User: The target is a pilus assembly protein from Nocardiopsis.

Target sequence: MFVMLLGILQYGLWAHAHHRAQAVATEALAAARAFGGSAGEGRSRGHALAEDLGGTVLRDVRVRVERGDATTSTRVDGTAISLVPGWNPSVSTTLSGPTEHVDGAAR

Starting binder: HHHSDDDDAEEDALAALALTVAKRASKLLAKLKEEDLDFAKEIASLLILFRGAVLKEARRIAEESGDEEKVRTYDEAIEILAKAVDYVFNN

All structures and outcomes here come from computation, not from binding measurements.

In the first round, what do Val21Leu, Arg24Glu and Leu28Phe do in the binder's first helix?

Expert: The variant is predicted to bind much more weakly, and it has no reliable pose. Originally, Val21 touches target Leu6, Leu28 meets target Leu13 and Ile81, and Arg24 lies against target Leu83 and Pro85 while hydrogen bonding to the Ser82 backbone. Glutamate cannot donate that bond, but the enlarged neighbors could also be responsible.

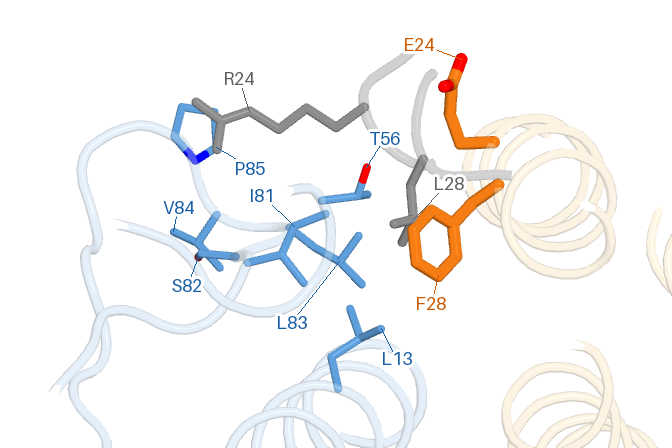
Leu28Phe and Arg24Glu near target Leu13 and the Ile81 to Pro85 loop, with old side chains gray, new ones orange and target residues blue. Only one of the repeated predictions is pictured each time, with dashes for its possible hydrogen bonds; the text counts only contacts that most of the models share.

User: What about Val54Leu, in the second helix?

Expert: Predicted binding is weaker. Both side chains touch target Met1, Phe2 and Leu5, so the contacts leave the loss unexplained. The shorter valine may simply fit better.

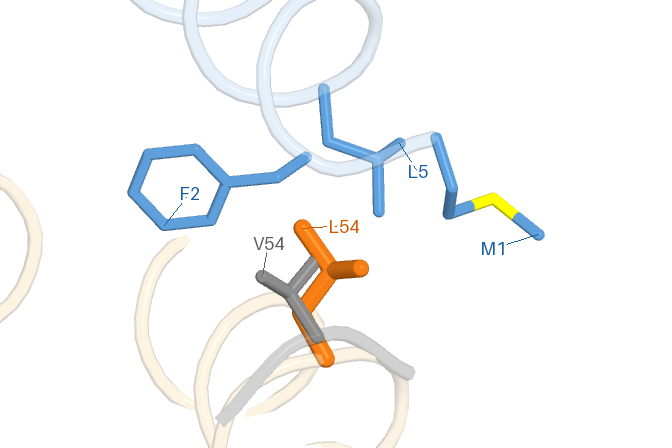
Val54Leu beside target Met1, Phe2 and Leu5.

User: And Glu10Leu with Ile48Thr?

Expert: This pair is also expected to bind more weakly. Neither position holds a lasting target contact before or after, so any cause is probably indirect.

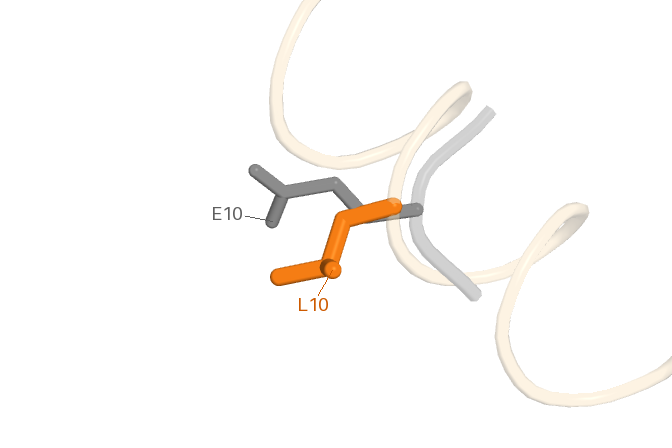
Glu10Leu, with no target residue close enough to draw.

User: How do Phe39Gln and Ile43Gln fare?

Expert: The model predicts far weaker binding and cannot place the binder with confidence. In the starting design, both residues rest on target Leu13, and Phe39 also meets target His16. Polar amides probably make a poor cover for that hydrophobic leucine.

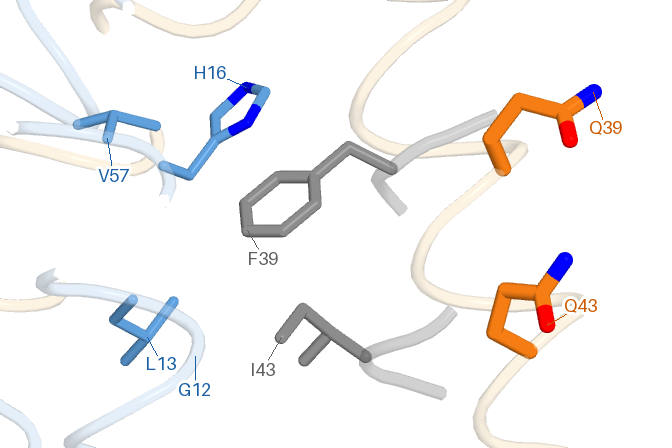
Ile43Gln and Phe39Gln, laid onto the earlier pose, near target Gly12, Leu13, His16 and Val57.

User: What follows from Ala18Leu, Arg24Gln and Phe89Lys?

Expert: Much weaker predicted binding, again with an uncertain pose. Ala18 sits against target Phe2, where leucine might be crowded, and glutamine might not reproduce Arg24's hold on the target loop. Phe89, in the third helix, has no steady target contact but could support the fold. These effects cannot be separated.

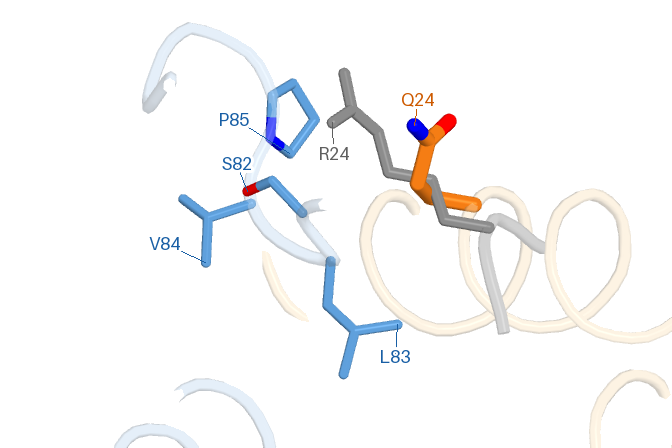
Arg24Gln beside target Ser82, Leu83, Val84 and Pro85.

User: Next come Ala18Val, Ala25Gln and Leu28Tyr.

Expert: Together they are predicted to bind far more weakly, with no dependable pose. Each enlarges a residue facing the target: Ala18 touches target Phe2, Ala25 grazes target Leu83, and Leu28 meets target Leu13 and Ile81. Crowding or misplaced polar groups could be the cause.

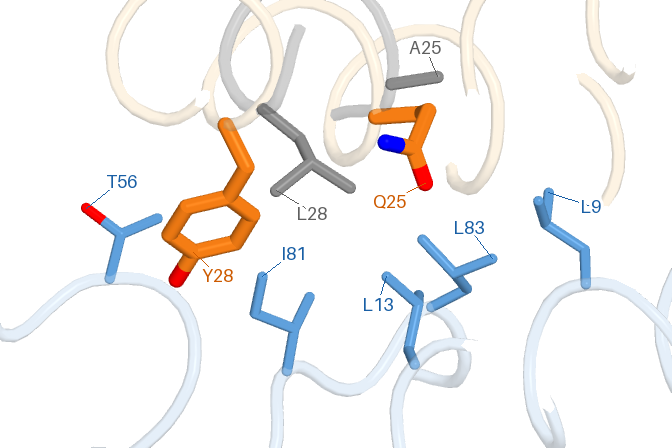
Leu28Tyr and Ala25Gln near target Leu9, Leu13, Ile81 and Leu83.

User: What happens with Leu17Ser and Leu46Thr?

Expert: The binder is predicted to bind more weakly, so the starting design remains the running best. Ser17 keeps target Phe2 but loses Pro85, while Thr46 still touches target Leu9. Contacts from binder Ala18 to target Phe2 and binder Leu49 to target Leu5 also disappear. New backbone hydrogen bonds elsewhere apparently fail to offset the reduced hydrophobic cover.

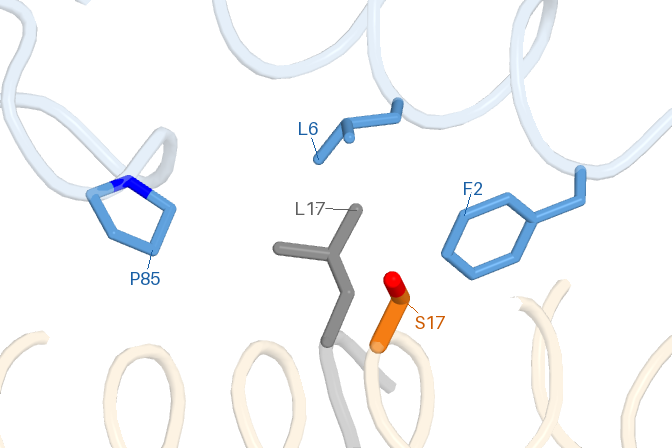
Leu17Ser near target Phe2, Leu6 and Pro85.

User: And Leu28Trp, Ala30Pro and Ala53Gly?

Expert: This variant is predicted to bind more tightly and becomes the running best. Trp28 meets target Leu13 and Ile81 as leucine did, and its broad ring may cover them more fully. Pro30 has no steady target contact, and position 53 trades a light touch on target Leu5 for one on Met1. Binder Glu35 gains packing on target Leu53 and Thr56 and a hydrogen bond to the Thr56 backbone, although binder Leu17 and Arg24 lose some contact with the target loop. No single mutation can take the credit.

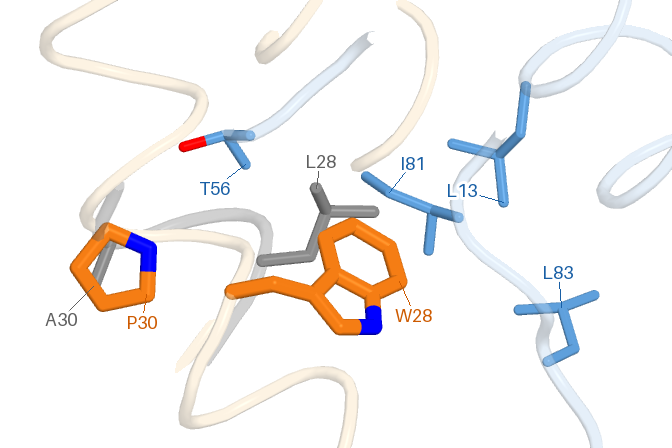
Leu28Trp and Ala30Pro near target Leu13, Thr56, Ile81 and Leu83.

User: What does Asp5Pro do on that background?

Expert: Predicted binding tightens, and the mutation is carried forward. Neither residue has a steady target contact, and binder Val54 even loses target Leu5, so the contacts do not explain the gain. Proline often suits the beginning of a helix and might steady the first one.

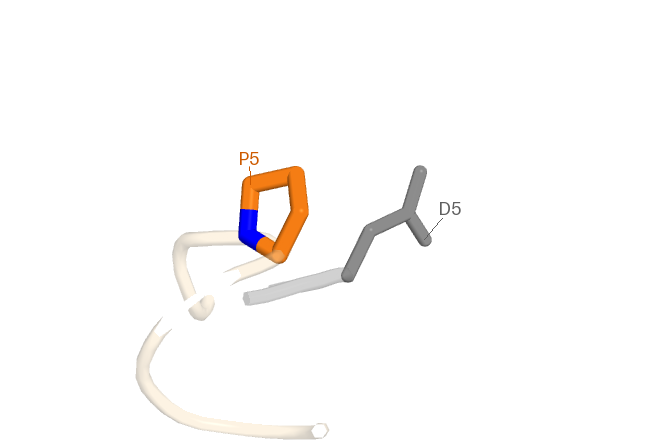
Asp5Pro, with the old binder laid onto the new pose and no target residue near enough to draw.

User: What about Phe39Leu alone?

Expert: It is predicted to bind much more weakly, with no trustworthy pose. In the running best, Phe39 lies against target Gly12, Leu13, His16 and Val57. Leucine is hydrophobic too, so the size and flatness of the ring probably matter, perhaps for filling the space beside the glycine.

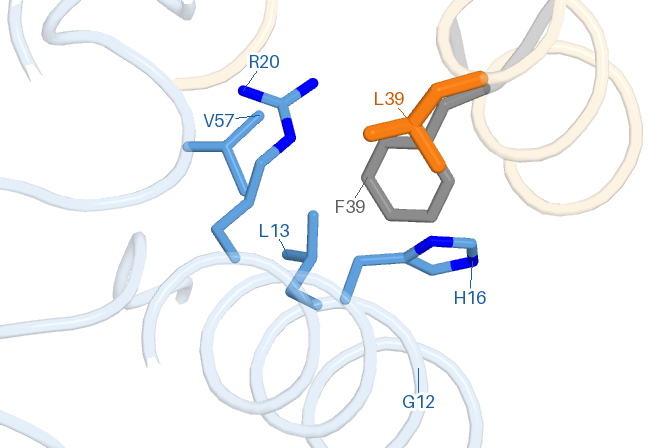
Phe39Leu among target Gly12, Leu13, His16, Arg20 and Val57.

User: How does Arg24His with Val71Thr compare?

Expert: The pair is expected to bind more tightly, and both join the running best. His24 keeps the hydrogen bond to the target Ser82 backbone and the packing on Val84 and Pro85. It gives up arginine's bond to the Val84 backbone but adds packing on Leu83. A compact ring may suit this hydrophobic loop, though the third-helix change at 71, with no steady target contact, could contribute.

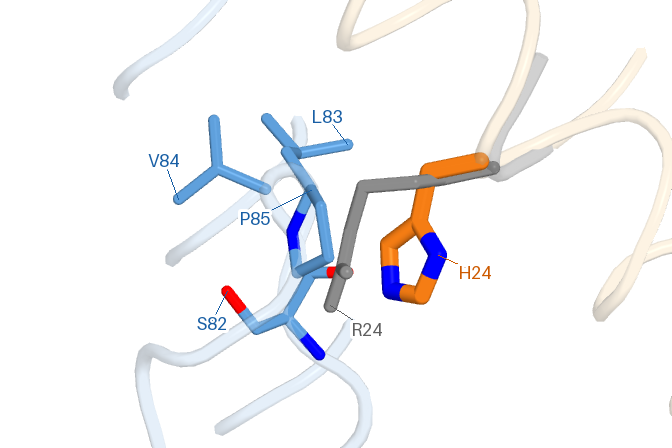
Arg24His against target Ser82, Leu83, Val84 and Pro85.

User: And Leu46Tyr?

Expert: Weaker binding is predicted. Tyrosine still touches target Leu9, but binder Leu49 loses target Leu5 and binder Val54 loses target Met1, while binder Val21 picks up target Leu6. The larger ring may ease the second helix away from the target.

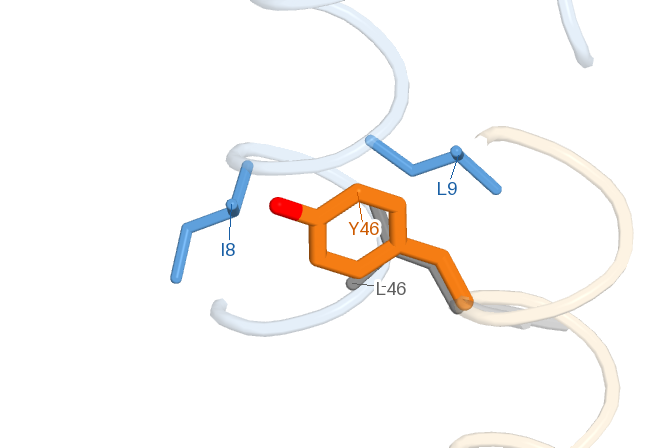
Leu46Tyr beside target Ile8 and Leu9.

User: What do Asp6Leu, His24Arg and Glu63Arg give?

Expert: They weaken predicted binding. Arg24 retains the bond to the target Ser82 backbone but lacks histidine's packing on Leu83, Val84 and Pro85. Binder positions 6 and 63 have no steady target contact either way. This again points toward histidine, although neither comparison isolates it.

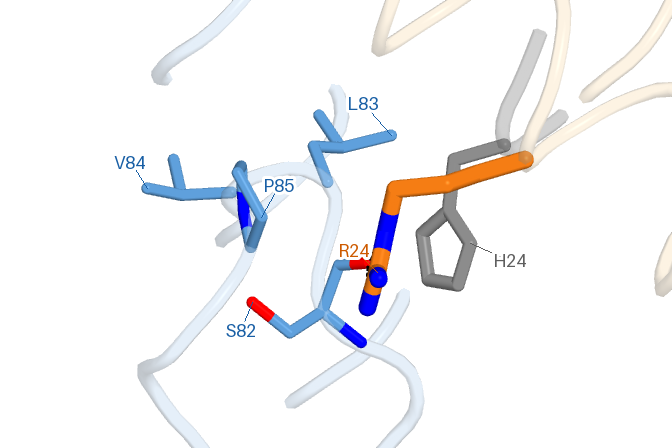
His24Arg beside target Ser82, Leu83, Val84 and Pro85.

User: What about Tyr74Trp, in the third helix?

Expert: The result is a binder expected to bind more weakly. Tyrosine only grazes target Phe2, whereas tryptophan packs against it. However, binder Leu55 loses Phe2 and binder Leu49 loses target Leu5, suggesting that the new ring disturbs existing packing.

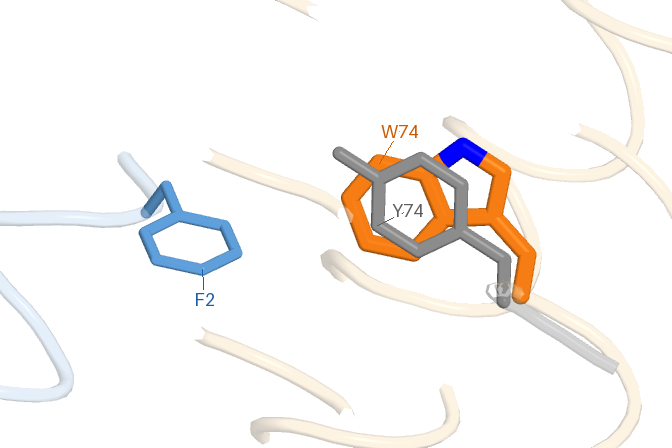
Tyr74Trp beside target Phe2.

User: How do Trp28Leu and Ala82Gly turn out?

Expert: Predicted binding is far weaker. Leu28 keeps target Ile81 but loses Leu13, and binder His24, Leu47 and Leu49 lose target Val84, Leu9 and Leu5, respectively. That supports tryptophan at 28, but glycine at binder position 82, though without steady target contact, could also loosen the third helix.

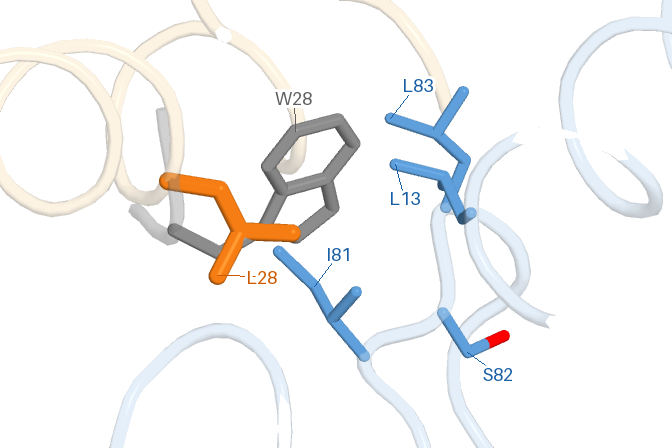
Trp28Leu near target Leu13, Ile81, Ser82 and Leu83.

User: And Ala18Trp, Phe39Tyr and Tyr74Trp?

Expert: This variant is predicted to bind much more weakly, and its pose is uncertain. Tryptophans at 18 and 74 could crowd target Phe2, and Tyr39 adds a hydroxyl to the ring that sits against target Leu13 and His16. Only Tyr74Trp has a result on its own, and that loss is smaller.

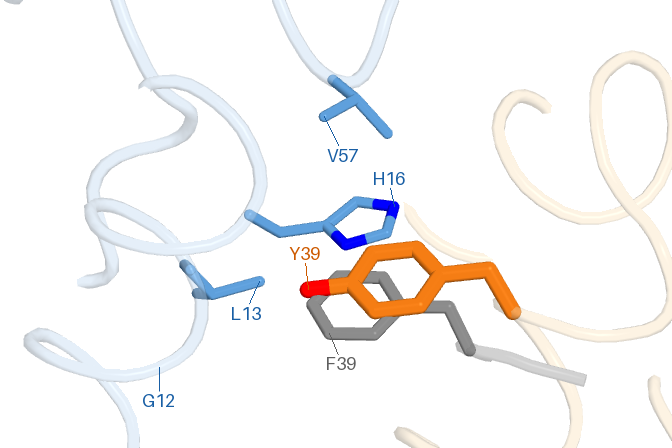
Phe39Tyr near target Gly12, Leu13, His16 and Val57.

User: Which design is best overall?

Expert: The one carrying Asp5Pro, Arg24His, Leu28Trp, Ala30Pro, Ala53Gly and Val71Thr. It is predicted to bind much more tightly than the starting design, with a confidently modelled interface.

Final sequence: HHHSPDDDAEEDALAALALTVAKHASKWLPKLKEEDLDFAKEIASLLILFRGGVLKEARRIAEESGDEEKTRTYDEAIEILAKAVDYVFNN

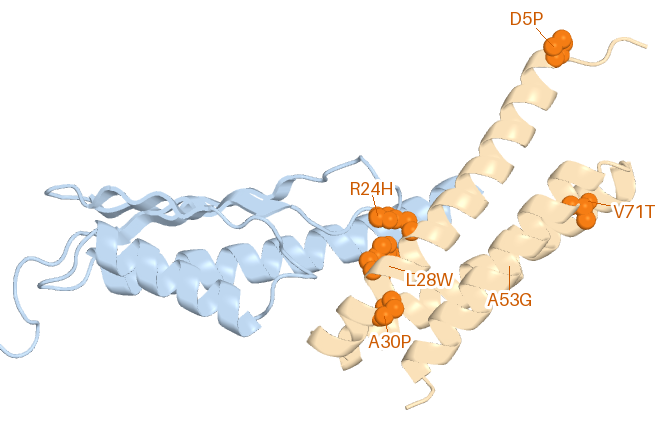
The final complex, with the target pale blue, the binder pale orange and side chains that differ from the start shown as orange spheres.

User: What does this target want from a binder?

Expert: The predictions favor closely fitted hydrophobic cover from two helices. Binder Leu14, Leu17, Ala18, Phe50, Val54 and Leu55 surround target Phe2, Leu49 meets target Leu5, and Ile43, Leu46 and Leu47 cover target Leu9.

At target Leu13, they favor phenylalanine at binder position 39 and, less certainly, tryptophan at 28. Histidine at 24 appears to suit the target's Ser82 to Pro85 loop by combining packing with a backbone hydrogen bond. Binder Glu35 and Asp36, never varied, form salt bridges with target Arg20, and hydrogen bond to the target's Gly55 to Val57 backbone and His16, respectively.

The predictions disfavor leucine at binder position 39 and extra bulk at 46, 54 or 74. From combined mutations, they also caution against enlarging Ala18 or putting polar residues at 17, 39, 43 or 46.